# Mutational analysis of a minibinder against a cysteine-rich small domain

The target is a cysteine-rich small domain-containing protein from Campylobacterales.

Target sequence: MRYDEWLDEHQKKKEQILAKLQALDSKEIVEYFDYDNMVKKEKDFCLLYSMDKKCHDIKELNCFFCACPHFEFDDDGLANVEDKTLYSKCCINSKYGGVFEYNDAIHQDCTNCYIPHKKSYVKRNV

Starting binder sequence: MEEELKEFLGMDVKELASFPNPFHLLMVLSSFGIKVDLEEKEIILEDGSKRKAYRFRLSKDGIEKAILMYYKEENGIKKLEIVEVPLN

Predicted starting complex, target first:
Amino acid sequence: MRYDEWLDEHQKKKEQILAKLQALDSKEIVEYFDYDNMVKKEKDFCLLYSMDKKCHDIKELNCFFCACPHFEFDDDGLANVEDKTLYSKCCINSKYGGVFEYNDAIHQDCTNCYIPHKKSYVKRNV
Amino acid sequence: MEEELKEFLGMDVKELASFPNPFHLLMVLSSFGIKVDLEEKEIILEDGSKRKAYRFRLSKDGIEKAILMYYKEENGIKKLEIVEVPLN
């Protein structure tokens, strides 16, 4: 499965949830997407919810910006860099992430970056 | 080995590198109907250095496989290693 296919399905799930929340203000929407609420009410949004797992071990984990909006990718390649192909990068060059190679491909690692899941970040950007 | 893993996964092994973190990969593989257990562990490389690794235990159609994903540095370049490992 390609990342863009997963992302498209994930965004559709988010839109379906938001359609139920049209009466809520931004603060209420942010609170609705807190992990502690989402794991109970929206089990189909993230497969980790059925496992009681978090993608990042932080307090007040928020899932509103899951699939980080700063992750730029093209499953067919963004650019050629000498004899290699760049497939993904971080648009804000987060200091918590970095690039890596696999064979002739260059990718973005975001494993230790929790910026989009931090509730203060979410409050500022919702 | 890589051909057998490709058939089991339903994708090329190189595509495992496309996901921004191991929990995204866990979610994608689970959406294919693969039962996935993800474990963080520390491994020791041939040169004695320690690395954080992600061990994926995969189950599909009564078949189990395990893969290990970790980073190695070669000439200042961070490289992803993906290897099939024994079940335990």
């Amino acid at each position: 499965m390609r990342y863009d296919e997963w992302l498209d399905e994930h965004q559709k799930k988010k839109e379906q949830i938001l359609a139920k929340l049209q009466a809520l203000d931004s603060k209420e929407i942010v609170e609705y997407f807190d992990y502690d609420n989402m794991v109970k009410k929206e089990k189909d949004f993230c497969l980790l919810y059925s496992m009681d797992k978090k993608c990042h071990d932080i307090k007040e984990l928020n899932c509103f910006f899951c699939a980080c909006p700063h992750f730029e990718f093209d499953d067919d390649g963004l650019a050629n860099v000498e004899d290699k192909t760049l497939y993904s990068k971080c648009c804000i060059n987060s200091k918590y992430g970095g690039v890596f190679e696999y064979n002739d491909a260059i990718h973005q690692d975001c494993t230790n970056c929790y910026i989009p899941h931090k509730k203060s970040y979410v409050k500022r950007n919702v | 080995m890589e051909e057998e893993l490709k058939e089991f996964l339903g994708m090329d092994v190189k595509e495992l590198a496309s996901f921004p973190n191991p929990f995204h990969l866990l979610m994608v593989l689970s959406s294919f109907g693969i039962k996935v257990d993800l474990e963080e562990k520390e491994i020791i490389l041939e040169d004695g250095s320690k690395r954080k690794a992600y061990r994926f235990r995969l189950s599909k159609d009564g078949i189990e496989k395990a893969i290990l994903m970790y980073y190695k540095e070669e000439n200042g370049i961070k490289k992803l290693e993906i290897v099939e490992v024994p079940l335990n």

All structures and mutational effects described here are computational predictions, not measurements.

## Step 1: Lys78→Gln

Introduced into this binder, Lys78→Gln is predicted to be neutral for binding. On binder strand 4, glutamine keeps the contact with target Phe100 and the backbone hydrogen bond to target Glu101, but loses the salt bridge to target Asp109. That charge pair appears dispensable, and the starting design remains the parent sequence.

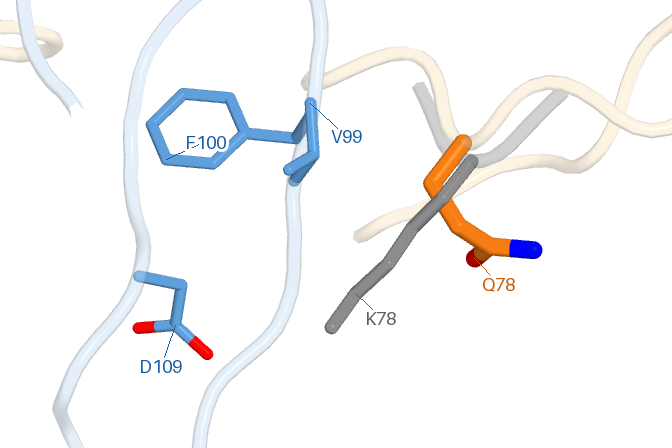
Lys78→Gln beside target Val99, Phe100 and Asp109, with the old side chain gray, the new one orange and target residues blue. Throughout, dashed lines are the polar contacts of just the one model drawn; the text follows the consensus of the predictions, so the two can differ.

## Step 2: Asn21→Glu and Tyr71→Ser

The Asn21→Glu, Tyr71→Ser variant, set against the parent sequence, is a much weaker predicted binder and is discarded. Loop residue Asn21 originally touches target Thr111, while Tyr71, on strand 3, meets target Phe100 and Asp109. The variant cannot be placed reliably on the target. Either the added charge or the lost aromatic ring could be responsible.

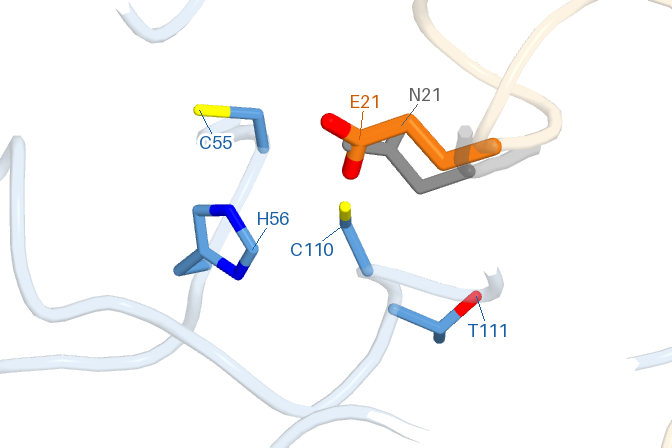
Asn21→Glu near target Cys55, His56, Cys110 and Thr111.

## Step 3: Ser30→Leu

Engineered into the parent sequence, Ser30→Leu preserves predicted binding. Serine on helix 3 only grazes target Leu47, whereas leucine rests against it; binder Ser18 also reaches target Phe73. The extra hydrophobic contact brings no evident benefit, and serine stays.

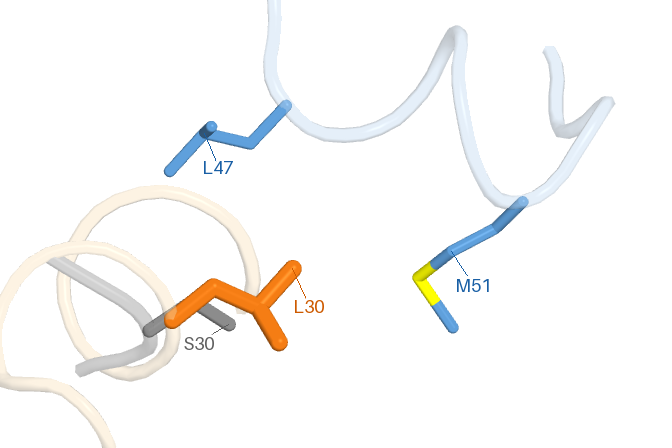
Ser30→Leu near target Leu47 and Met51.

## Step 4: Leu80→Val

As a result of Leu80→Val, predicted affinity is lost. Valine keeps this strand 4 position's contacts with target Phe100 and Tyr102 and its backbone bond to target Glu101. Elsewhere, binder Leu26 gains target Leu47, but binder Ala17 leaves target Phe100, and binder Pro20 and Pro22 disengage from target Thr111. The shorter side chain may seat the binder differently. Leucine is retained.

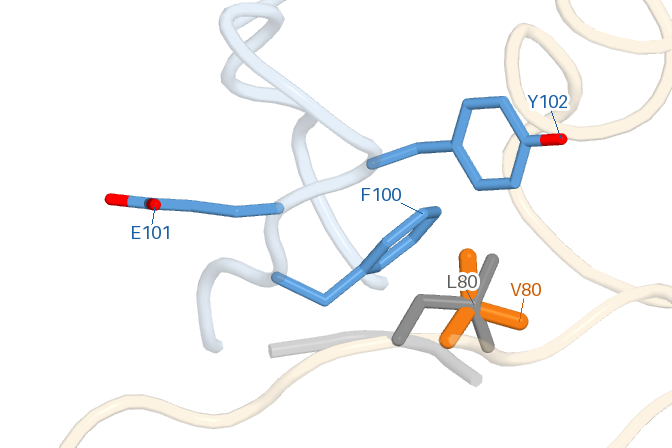
Leu80→Val beside target Phe100, Glu101 and Tyr102.

## Step 5: Lys14→Gln

Assessed in silico, Lys14→Gln appears to leave binding essentially unchanged. Like lysine, glutamine on helix 2 lies against target Tyr102. It adds a hydrogen bond to target Asn103, while binder Ala17 loses target Phe100. The positive charge seems unnecessary, and the mutation is not adopted.

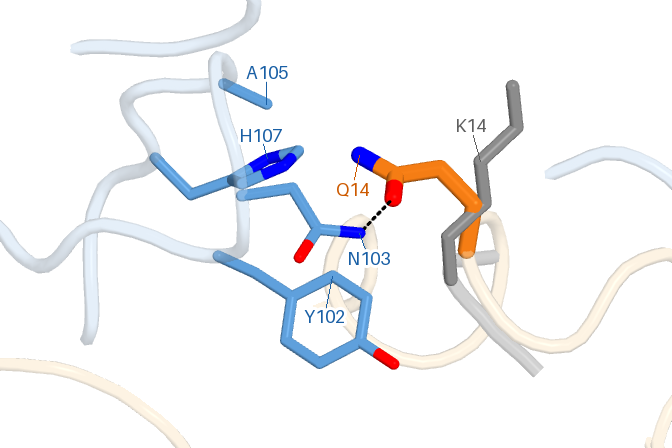
Lys14→Gln near target Tyr102, Asn103, Ala105 and His107.

## Step 6: Ala17→Tyr and Phe23→Lys

The modelled interaction of the Ala17→Tyr, Phe23→Lys variant loses considerable strength against the parent sequence, which stands. Tyr17, on helix 2, still meets target Phe100, Tyr102 and His107, but lacks alanine's backbone hydrogen bond to His107. Lys23, on helix 3, stays against target Leu48 and Cys55, adding a hydrogen bond to the target Lys54 backbone and a salt bridge to target Asp57.

Binder Glu2 gains target Tyr102 and Asn103, but binder Lys14, Pro20 and Asn21 lose target Tyr102, Tyr3 and Thr111, respectively. Crowding at position 17 and charge on a hydrophobic patch at position 23 are both plausible causes.

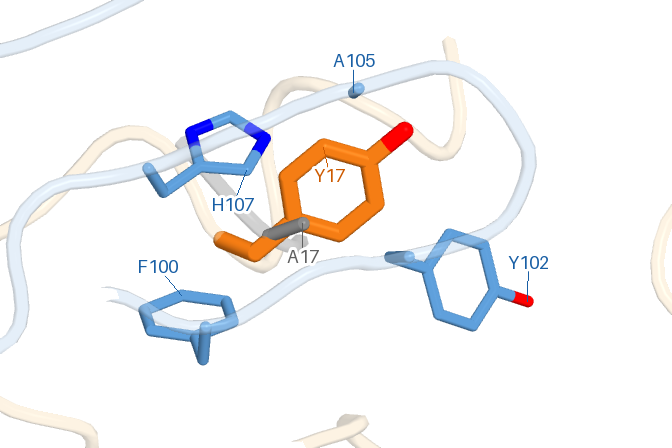
Ala17→Tyr beside target Phe100, Tyr102, Ala105 and His107.

## Step 7: Ile77→Val

Introduced into the parent sequence, Ile77→Val is a neutral change for predicted binding. Either side chain on strand 4 touches target Glu101, suggesting that isoleucine's extra carbon contributes little. The mutation is not carried forward.

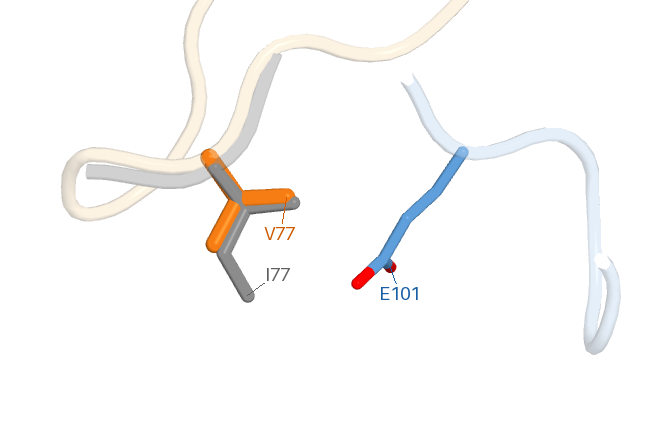
Ile77→Val beside target Glu101.

## Step 8: Asn21→Thr and Lys50→Val

The Asn21→Thr, Lys50→Val variant is a stronger predicted binder and becomes the parent sequence. Threonine extends the loop's contact from target Thr111 to target Cys110 as well, although binder Pro20 loses its backbone bond to Thr111. Position 50, on strand 2, has no persistent target contact with either residue. Threonine's compact, branched side chain may fit better, but an indirect contribution from Val50 cannot be excluded.

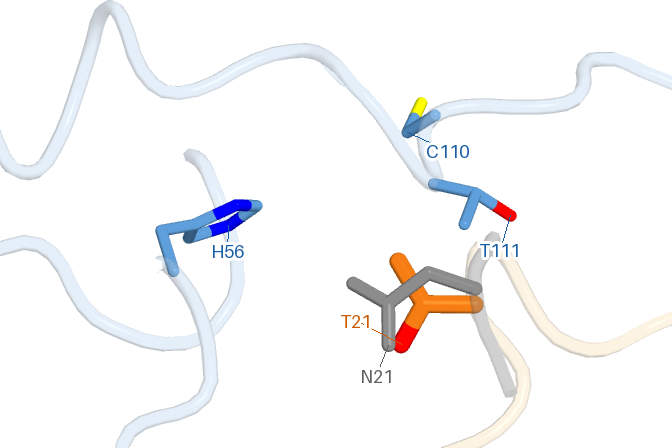
Asn21→Thr near target His56, Cys110 and Thr111.

## Step 9: Pro22→Asn and Ile77→Tyr

Engineered together into the parent sequence, Pro22→Asn and Ile77→Tyr greatly loosen predicted binding and are dropped. Pro22, at the start of helix 3, contacts target Thr111 in the parent, and Ile77 contacts target Glu101. The variant yields no dependable bound arrangement. Losing proline's rigidity or adding bulk to strand 4 could explain this; the effects cannot be separated.

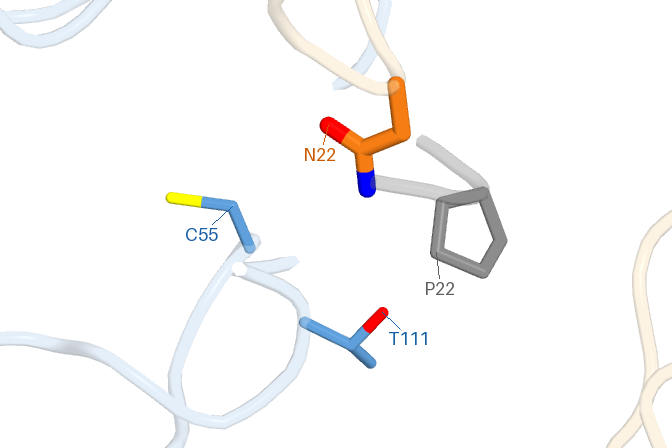
Pro22→Asn near target Cys55 and Thr111, with the variant superimposed on the earlier design's pose.

## Step 10: Ile82→His

With Ile82→His, computed affinity falls. Histidine on strand 4 keeps the contact with target Tyr102 and adds a hydrogen bond to it. Binder Ser18 also reaches target Phe73, and binder Asp37 and Leu38 form polar links to target Lys53. These gains do not explain the decline, although a hydrophobic side chain may suit the tyrosine ring better. Isoleucine stays.

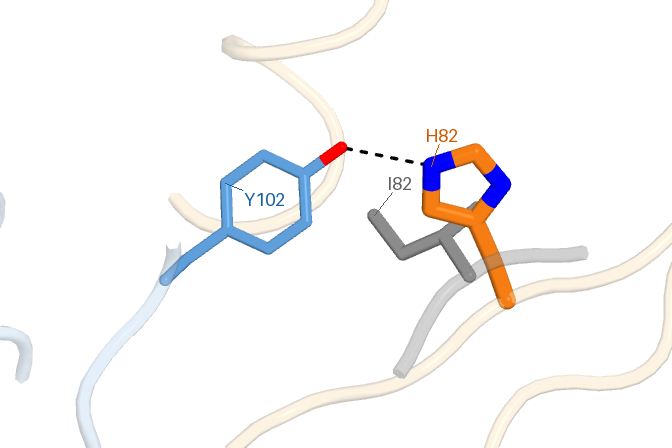
Ile82→His beside target Tyr102.

## Step 11: Ser30→Glu

Evaluated computationally, Ser30→Glu appears to make little difference to binding and is not adopted. Glutamate makes fuller contact with target Leu47 than serine does. Since leucine is also neutral, this position seems tolerant of both size and charge.

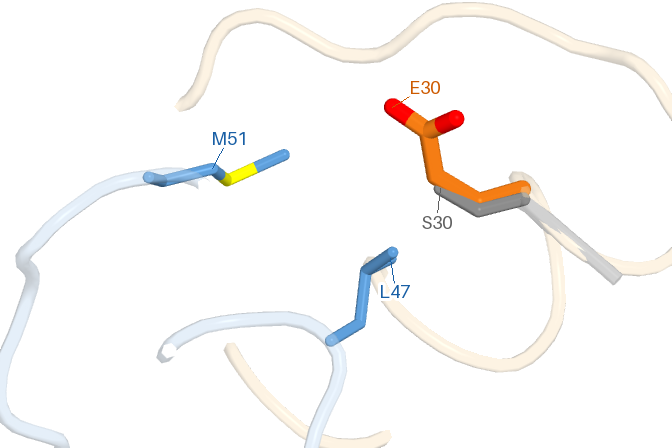
Ser30→Glu near target Leu47 and Met51.

## Step 12: Phe23→Ser

The interaction made by the Phe23→Ser variant is predicted to lose strength against the parent sequence. Serine still touches target Cys55 but no longer reaches target Leu48, and binder His24 loses a contact with target Tyr3. A small polar residue probably leaves this hydrophobic patch poorly covered. Phenylalanine is retained.

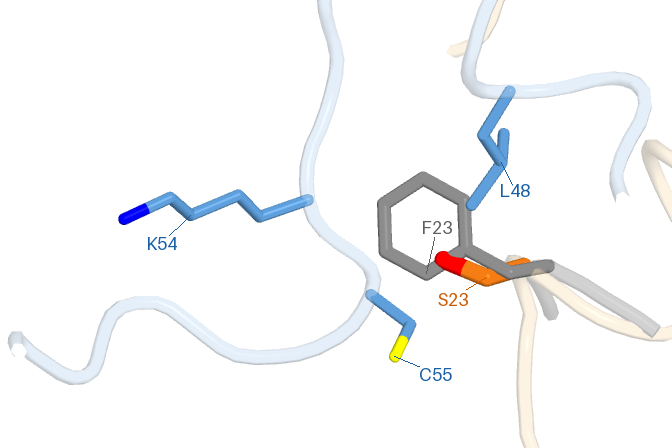
Phe23→Ser near target Leu48, Lys54 and Cys55.

## Step 13: Ala17→Val and Lys78→Leu

Introduced together, Ala17→Val and Lys78→Leu are a setback for predicted binding, and neither is kept. Val17 preserves alanine's contacts, including the backbone bond to target His107. Leu78 holds target Phe100 and Glu101 but forfeits the salt bridge to target Asp109, which now hydrogen-bonds to binder Tyr71. Binder Ser18 gains target Phe73, binder His24 loses target Tyr3, and binder Lys79 approaches the like-charged target Lys84.

Because step 1 tolerates losing the salt bridge, bulk at position 17 or charge repulsion seems a likelier cause, though neither is isolated.

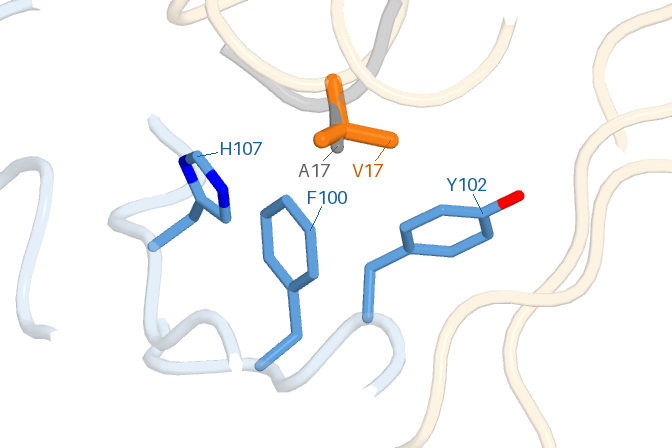
Ala17→Val beside target Phe100, Tyr102 and His107.

## Step 14: Ile82→Lys

The Ile82→Lys variant, set against the parent sequence, is a far weaker predicted binder and is discarded. Isoleucine rests against target Tyr102, whereas with lysine no reliable complex emerges. Together with the histidine result, this suggests that the position needs a nonpolar side chain.

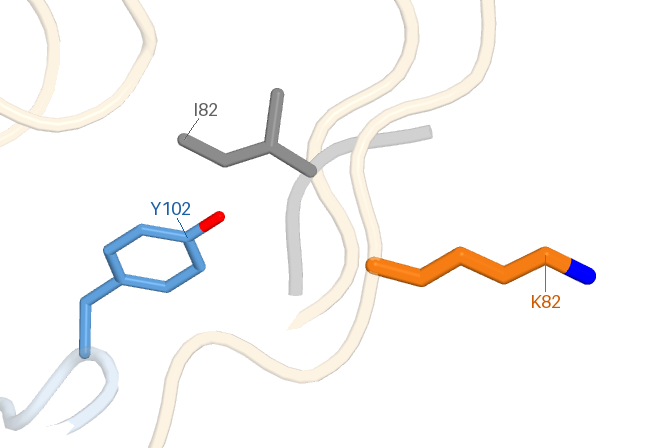
Ile82→Lys near target Tyr102.

## Step 15: Thr21→Val

Engineered into the parent sequence, Thr21→Val loosens predicted binding. Valine keeps target Cys110 but loses target Thr111. Binder Ala17 and His24 also lose target Phe100 and Tyr3, respectively, while binder Ser18 and Met27 gain target Phe73 and Cys46. Valine and threonine are similar in shape, so the hydroxyl probably helps position the loop. Threonine stays.

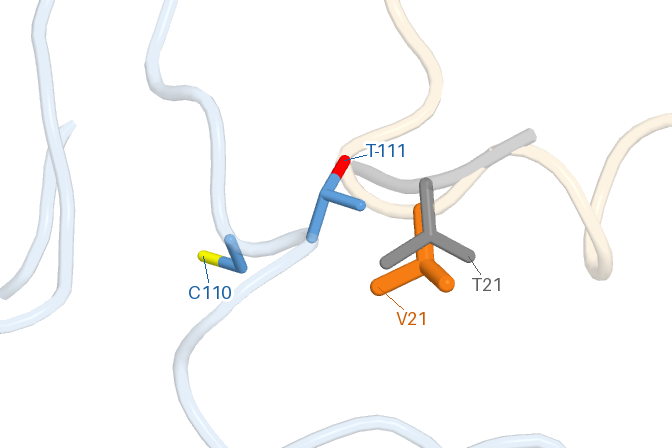
Thr21→Val beside target Cys110 and Thr111.

## Step 16: Val28→Gly

As a result of Val28→Gly, predicted affinity is gained, and the variant becomes the parent sequence. Valine on helix 3 contacts target Met1 and Trp6, whereas glycine only brushes Trp6. Neighboring binder Met27 shifts from target Leu47 to target Cys46. Although glycine usually destabilizes helices, removing the side chain may let this helix settle more favorably against the target.

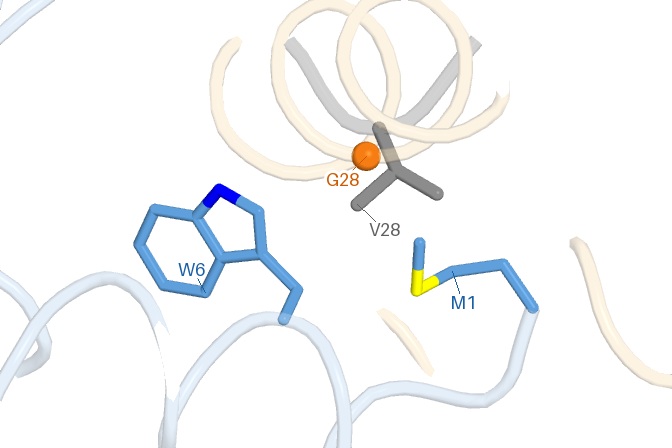
Val28→Gly near target Met1 and Trp6.

## Step 17: Phe23→Met and Gly28→Val

Assessed in silico, Phe23→Met with Gly28→Val appears to weaken binding, and the pair is not adopted. Methionine keeps target Leu48 and Cys55, and valine restores fuller contact with target Trp6. Binder Met27 trades target Trp6 and Cys46 for target Leu48, while binder Leu26 loses target Leu47. Reversing step 16 may be enough to explain the decline, leaving methionine's own effect unresolved.

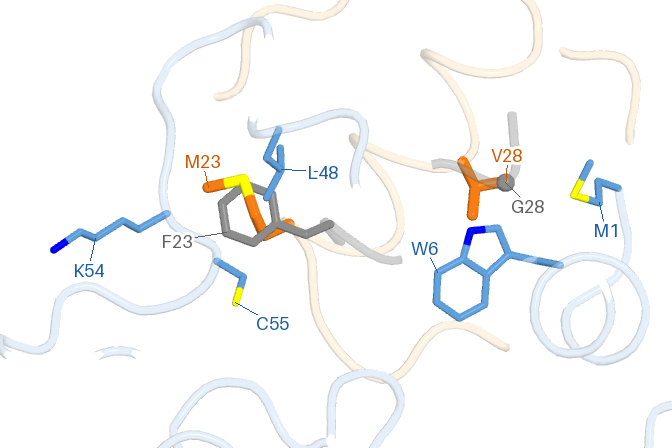
Phe23→Met and Gly28→Val near target Met1, Trp6, Leu48, Lys54 and Cys55.

## Final design and target preferences

The best design, from step 16, carries Asn21→Thr, Val28→Gly and Lys50→Val. It is predicted to bind far better than the starting design, with a confidently modelled interface.

Final binder sequence: MEEELKEFLGMDVKELASFPTPFHLLMGLSSFGIKVDLEEKEIILEDGSVRKAYRFRLSKDGIEKAILMYYKEENGIKKLEIVEVPLN

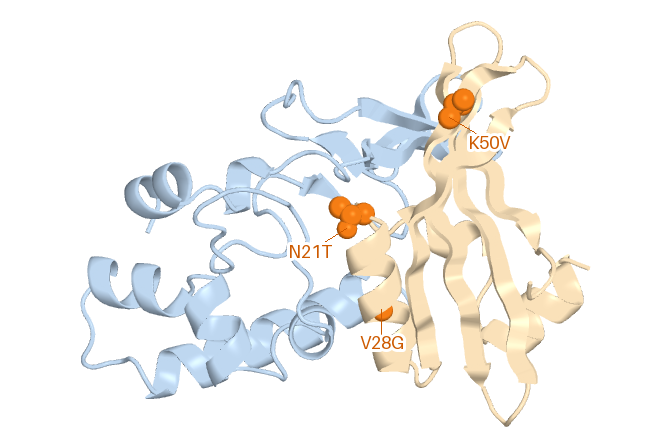
The final complex, with the target pale blue, the binder pale orange and side chains that differ from the start shown as orange spheres.

Along the target strand, the predictions favor backbone pairing of binder positions 78 and 80 with target Glu101, with hydrophobic Leu80 and Ile82 covering target Tyr102. Binder Tyr71 and a small Ala17 lie against target Phe100, although both are varied only in paired mutations.

At target Cys110 and Thr111, the predictions favor a binder loop carrying Pro20 and a small, hydroxyl-bearing Thr21, followed by Pro22. On helix 3, they favor a large hydrophobic residue such as Phe23 over target Leu48 and Cys55, and glycine at position 28, beside the contact between binder Met27 and target Trp6.

Binder positions 14, 30, 77 and 78 tolerate the single mutations tried. The predictions disfavor polar or charged residues at 82, shortening Leu80, serine at 23 and valine at 21 or 28, and they give little reason to add hydrogen bonds or salt bridges at the expense of fit.